User: I have a 67-residue minibinder designed against a DEAD/DEAH box helicase from Enterobacteriaceae, possibly just one domain of it.

Target: MNQRRKVITYVDAICGSGKSTTLQHYIKSSLLTNSEAIPPRFLLVMPTHELCGQVREELEQRRRVKSYHVDTETEAVNLLISTLEYDFQHSVIICTHQCFIHYCYRAALETELQNLLRNFSIFVDE

Starting binder: QSLFPKKDEFNVVFFTDDGKTIDLIERQLRSVLNTPIPKPVFKPSDKPRIIRFVIDDDGNVREVEVN

Structure prediction before any mutation:
Amino acid sequence: MNQRRKVITYVDAICGSGKSTTLQHYIKSSLLTNSEAIPPRFLLVMPTHELCGQVREELEQRRRVKSYHVDTETEAVNLLISTLEYDFQHSVIICTHQCFIHYCYRAALETELQNLLRNFSIFVDE
Amino acid sequence: QSLFPKKDEFNVVFFTDDGKTIDLIERQLRSVLNTPIPKPVFKPSDKPRIIRFVIDDDGNVREVEVN
């Protein structure tokens, strides 16, 4: 069985404690200090499209980090898959809980989707 | 700051509230990761807490104290 080492982190923080700002700073710092040939890639999983849009705007405007919000109700999983697979122009991909859950349903049946997900550091926000 | 992906590491971070997790996403990730994801146990605190689990290639789970 050829599996990568997995690191699962739980951050227990009170809502409104600045966790989104901390996450965004961490992402920017990771990109600025990257010495690898392949830069780090991030997947943010947010509760709503509204929060996805807010985080995308903050990353773009405040942090100067290219980010893409998978912003569709129709065929959202297919757009997420193609974005994760082919979009190397955005360091951060952002989707909703619902979209990610459906991705995972398919990934349970498709090893290629499992492997694709492993190329990302994943942050799930409640 | 070990949240950076490495060739031999896969990183997932859950931001939780009062120790609660998002059960459905966690269950789906267990299926995708093909391994149990340990449940954190947080002591009562008014400060943010971090619990990290490292899961090796053999499926062994080790808790690493961060805070």

How does it sit?

Reply: The binder's first strand runs between two target strands, making backbone hydrogen bonds to R5 through A13 on one side and to I122 and V124 on the other. Its second strand also pairs with the target, from K6 to D12. Binder helix residues L24, I25, Q28, L29 and V32 cover a largely nonpolar target patch including F100, I101, C104 and Y105.

Every structure and outcome here is a computational prediction, with nothing measured. The starting design is the baseline until another outranks it.

User: What happens with the swaps E9K and F10M in the binder's first strand?

Reply: E9 forms a salt bridge with target R5, while F10 rests against target K6, L117, R118 and I122. The pair brings a large predicted loss, with no reliable pose. Lysine beside an arginine could turn attraction into repulsion, though methionine may contribute too.

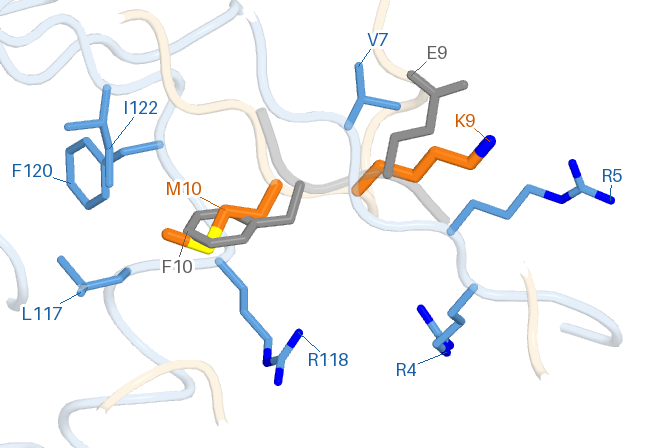
F10M and E9K near target R5, R118 and I122, with old side chains gray, new ones orange and target residues blue. The close-ups each come from a single predicted structure, whose polar contacts are dashed; the description keeps to bonds found in a majority of the models.

User: And N11I with V13Y, further along that strand?

Reply: Both pair with the backbone of target I122, and V13 also touches target T9 and F123. This design ranks lower, and its placement is uncertain. Tyrosine may be too bulky for a strand enclosed on both sides.

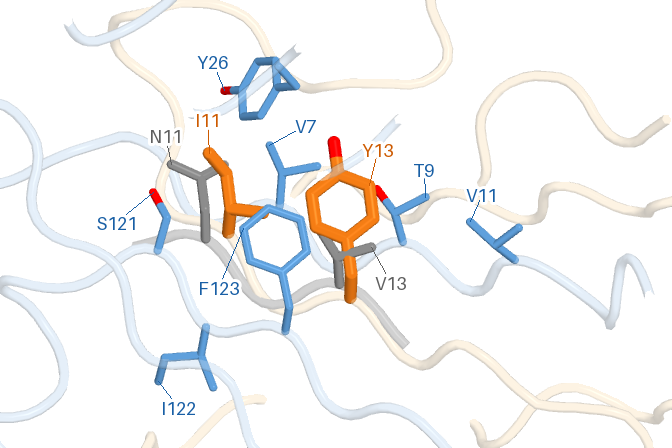
V13Y and N11I near target T9, I122 and F123.

User: How about E9Q, N11D, F15L and F53H together?

Reply: E9 and N11 make the contacts just described. F15 nestles among target V11, K19, L23 and F123, and F53 in the second strand lies against target Y10. The design is predicted to bind more weakly. With no trustworthy pose, the lost charge at 9, the added charge at 11 and the reduced nonpolar surface all remain possible causes.

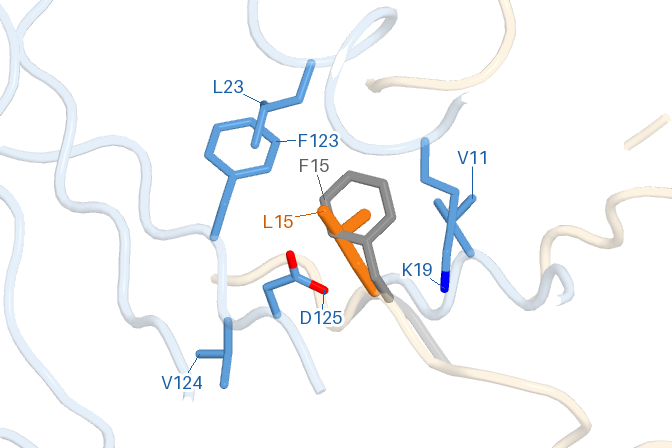
F15L with target V11, K19, L23 and F123.

User: What do V12A and V32L do?

Reply: Binder V12 touches target I8 and I122, and V32, on the helix, meets target C104, A107 and Q114. These swaps are predicted to be severely damaging, leaving the complex unresolved. Alanine favors strands less than valine does, and leucine might crowd the helix contact.

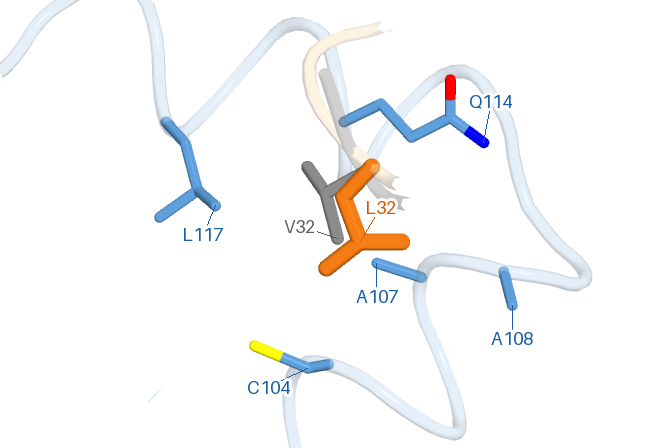
V32L beside target C104, A107 and Q114.

User: Suppose I combine F10Y, E26T, V32Q and R52M.

Reply: F10 lies by target L117 and R118, and V32 by target C104. E26 hydrogen-bonds to target Y10, and R52 to target T9. The combination ranks far lower, without a dependable pose. Methionine cannot replace arginine's hydrogen bonding and threonine has less reach than glutamate, but no single cause can be picked out.

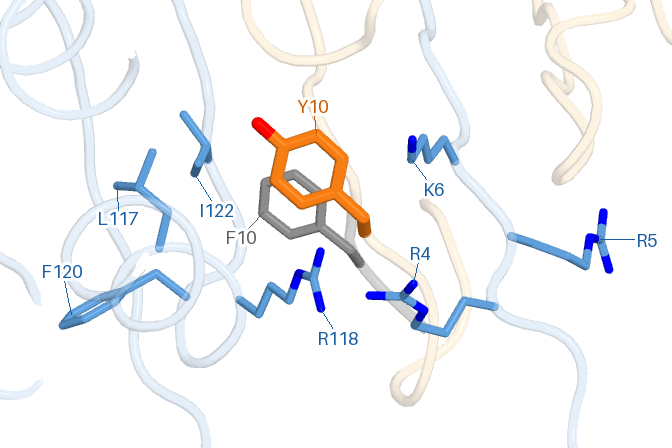
F10Y among target K6, L117, R118 and I122.

User: What about E26Q and I50V?

Reply: Helix residue E26 bonds to target Y10, and I50 in the second strand leans on target V11. Here there is a predicted gain, so both swaps enter the baseline. Q26 keeps the hydrogen bond, V50 only grazes the target strand, and binder P5 picks up target Y26. Removing a negative charge near target E126 may help, although the pair is not separated.

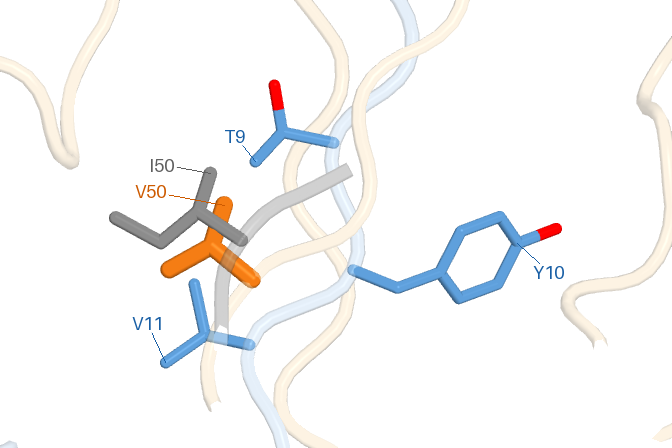
I50V beside target T9, Y10 and V11.

User: On that baseline, how do Q28I and V32Q fare?

Reply: Q28 lies against target C104 and Y105, a turn before V32 and its contact with target A107. The design is predicted to bind much more weakly. I28 adds target I101, and Q32 bonds to the backbone of target C104 and touches A108. However, binder P5, T35 and P38 lose contacts elsewhere, suggesting that the new helix face disturbs the wider fit.

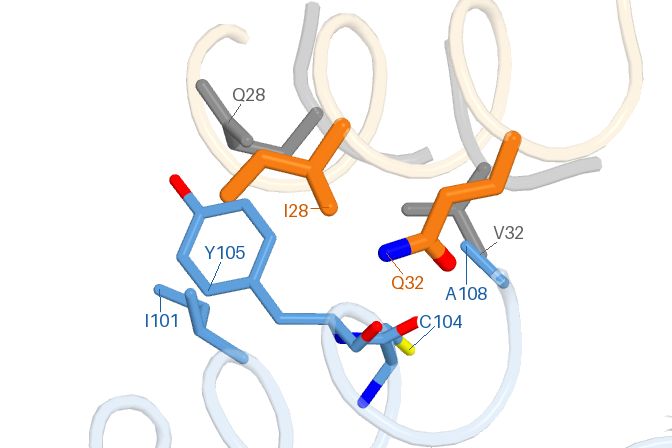
V32Q and Q28I near target I101, C104, Y105 and A108, with the old binder laid onto the new pose.

User: And V12M with T16H?

Reply: V12 sits against target I8 and I122, while T16 pairs with the backbone of target V11. The result is a predicted loss. M12 trades target I8 for F100, and H16 adds a hydrogen bond to target D12, but binder F15 and I25 lose their links to target E126 and V124, respectively. The larger side chains may push that target strand away.

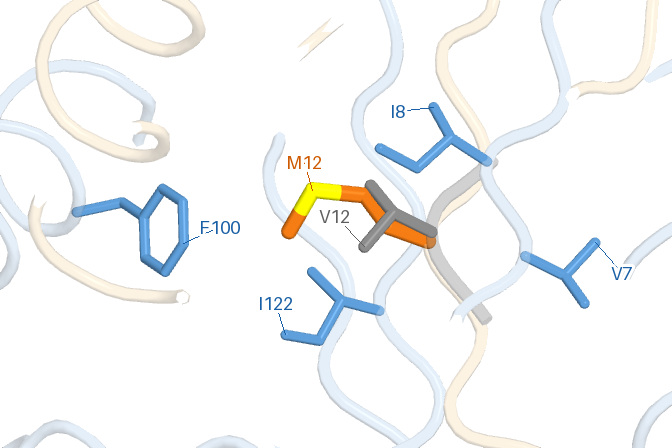
V12M among target V7, I8, F100 and I122.

User: What follows from E9P and I22M?

Reply: Besides its salt bridge, E9 makes a backbone hydrogen bond to target R4. I22, in the loop before the helix, touches target E126. This design ranks below the baseline. M22 adds target V124, while P9 still touches target R5 and V7 but loses both polar interactions. Proline has neither a charge nor a backbone NH, which plausibly explains the drop.

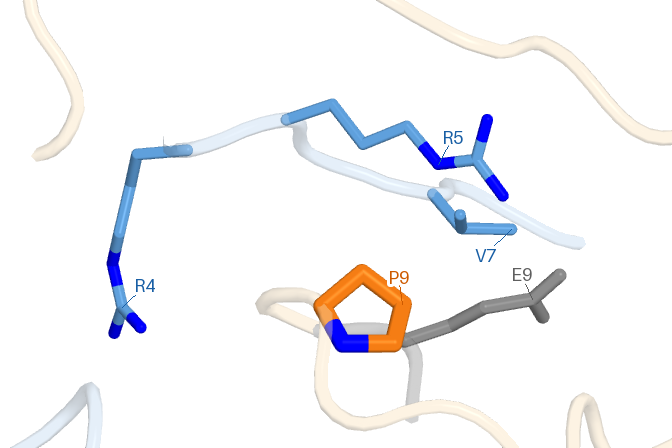
E9P beside target R4, R5 and V7.

User: Take E9D, D18L, L33E and R49E as a set.

Reply: E9 engages target R5, D18 has no consistent partner, L33 brushes target K6 and R118, and R49 pairs with the backbone of target D12. A large loss is predicted, and no pose is convincing. Glutamate at 49 could repel target D12, and aspartate at 9 keeps the charge with less reach.

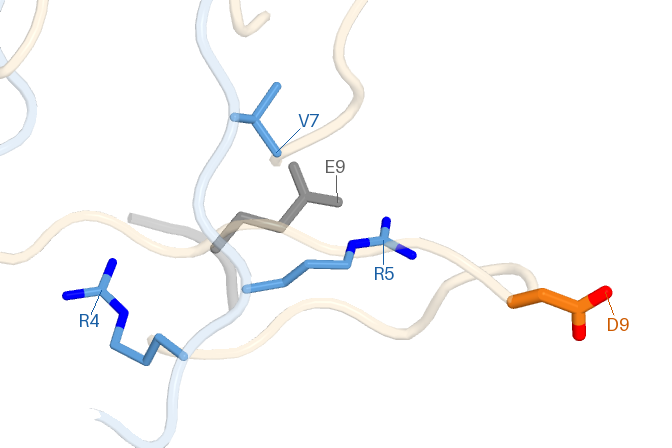
E9D near target R4, R5 and V7, with the variant laid onto the earlier design's pose.

User: How do L29K and F53L compare with the baseline?

Reply: Each touches a target aromatic ring, L29 meeting F100 and F53 meeting Y10. Together the swaps are predicted to be very damaging, and the binder cannot be placed reliably. Putting a charge against a nonpolar patch is a likely cost, as is giving up a ring beside the tyrosine.

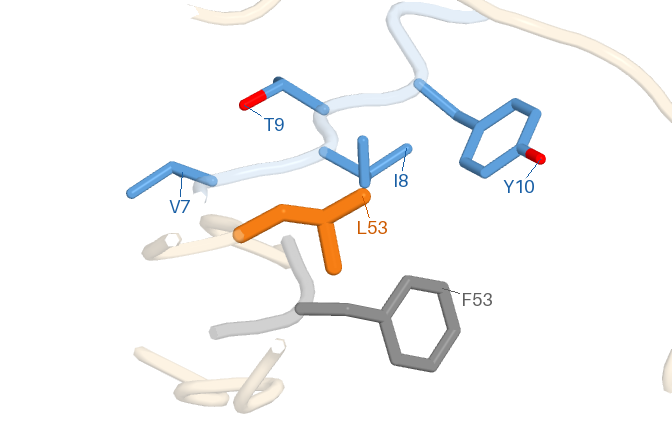
F53L beside target I8 and Y10, with the variant laid onto the earlier design's pose.

User: What of N11S, V12M, I25Q and V32Q?

Reply: N11 and V12 belong to the enclosed strand, I25 fits among target H97, F100, I101 and V124, and V32 covers target C104. The design ranks much lower, with its arrangement in doubt. Two nonpolar helix contacts become polar, which probably suits this patch poorly. Each design containing V32Q has a large predicted loss, though always alongside other swaps.

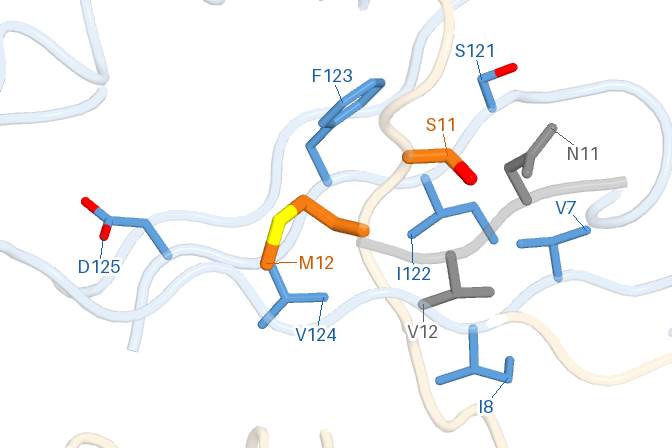
V12M and N11S near target I8 and I122, with the variant laid onto the earlier design's pose.

User: And F10Q with L24E?

Reply: In the baseline, F10 touches target R4, R118 and I122, and L24 touches target I101. This pair is predicted to bind more tightly and is carried forward. Q10 keeps the strand pairing and adds hydrogen bonds to the backbone of target L117 and F120. E24 retains target I101 and bonds to Y105. Both seem to satisfy polar groups that the old side chains could not, so either may supply the gain.

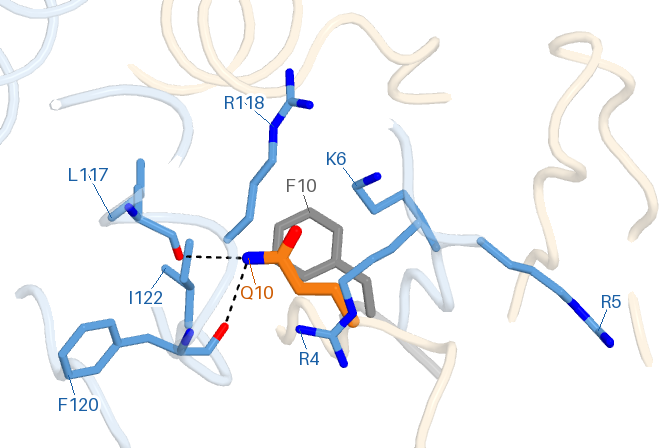
F10Q with target L117, R118, F120 and I122.

User: From there, what do Q28A and D57E do?

Reply: Q28 spans target C104 and Y105, while loop residue D57 only skims target Q3, R4 and R5. The design is predicted to bind more weakly. A28 reaches only target C104, E57 hardly meets the target, and binder T16 loses its bonds to target D12 and A13. Uncovering target Y105 is a plausible cost.

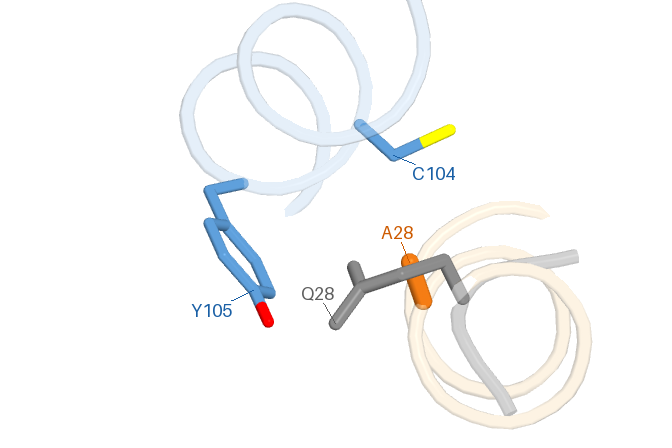
Q28A beside target C104 and Y105.

User: How about Q1N, F4S, V12I and D57E?

Reply: Q1 has no stable contact, F4 touches target S30 and P40, V12 touches target I8, and D57 lies loosely near target R5. The set is predicted to be advantageous and becomes the baseline. N1 stays free, S4 just brushes target T33, and I12 keeps the backbone pairing. E57 forms a salt bridge with target R5, and binder I25 regains target F100. The bridge may help, but it does not form when D57E accompanies Q28A, so it appears to depend on context.

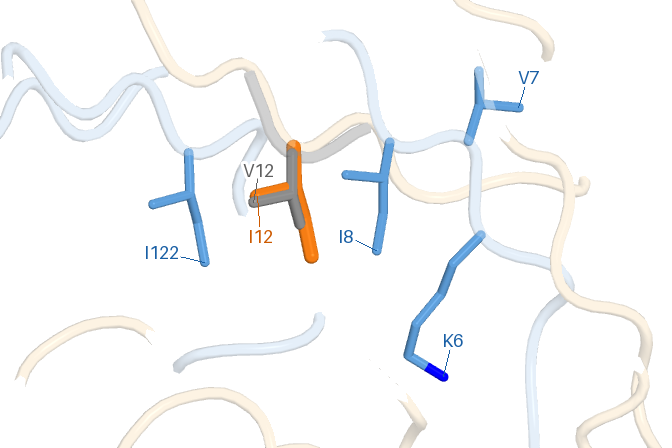
V12I among target K6, V7, I8 and I122.

User: What happens with L3F and F15L?

Reply: L3 rests on target Y26, and F15 fills the space among target V11, K19, T22, L23 and F123. The swaps are predicted to be tolerated, ranking about level, so the baseline stays. F3 makes no lasting contact, and L15 keeps its backbone bonds but packs only against target V11. New contacts, such as binder D17 with target I14, may compensate.

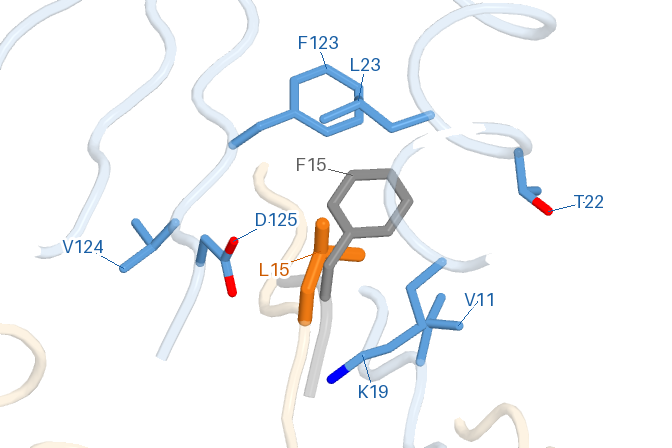
F15L among target V11, K19, T22, L23 and F123.

User: And Q10F, D18S, Q26E and E57D?

Reply: Q10 bonds to the backbone of target L117 and F120, D18 to target D12 and A13, and Q26 to target Y10 and E126. E57 pairs with target R5. This design ranks lower. F10 packs without those side-chain bonds, S18 loses target A13, E26 puts like charge near target E126, and D57 loses the salt bridge. That fits the earlier gains, without isolating any swap.

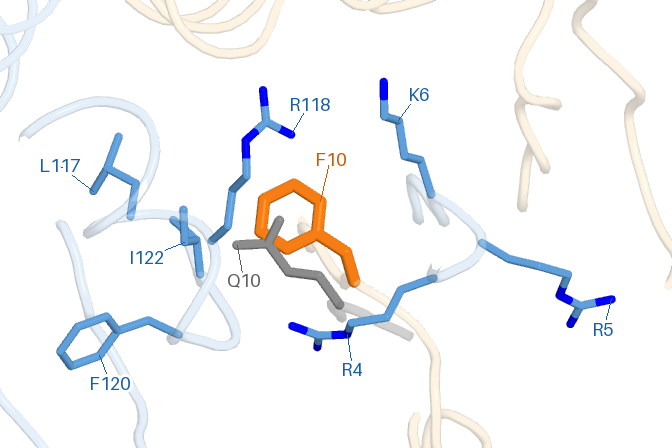
Q10F with target L117, R118, F120 and I122.

User: Which design is best overall, and what does this target want?

Reply: The best carries Q1N, F4S, F10Q, V12I, L24E, E26Q, I50V and D57E. It ranks far higher than the start, with a confidently modelled interface.

Final binder: NSLSPKKDEQNIVFFTDDGKTIDEIQRQLRSVLNTPIPKPVFKPSDKPRVIRFVIDEDGNVREVEVN

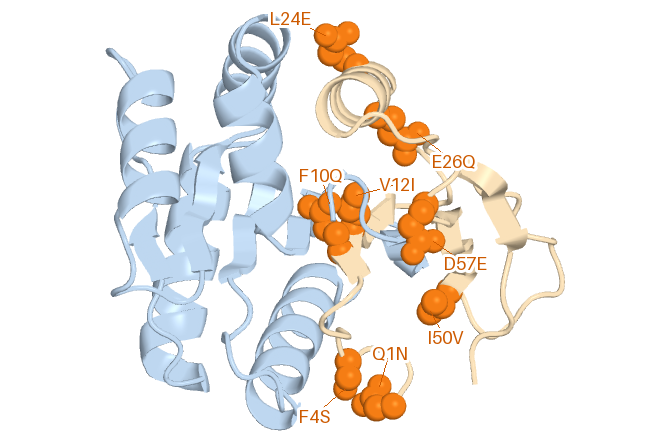
The whole final complex, with the target pale blue, the binder pale orange and side chains that differ from the start as orange spheres.

Since the swaps always come in groups, advice on individual positions is inference. The predictions favor continuous backbone pairing along both binder strands, with valine or isoleucine at binder position 12, valine at 13 and an aromatic at 53 against target Y10. Position 15 can accept leucine in at least one context. On the helix, they favor nonpolar I25, L29 and V32 over the target surface around F100 and C104, with Q28 reaching target Y105.

Around that core, they favor polar side chains with specific partners: glutamates at binder positions 9 and 57 for target R5, glutamine at 10 for the backbone of target L117 and F120, glutamate at 24 for target Y105, and neutral glutamine at 26 between target Y10 and E126. They argue against replacing binder E9, putting alanine or methionine at 12, making the helix's nonpolar contacts polar, or adding negative charge near target D12 and E126.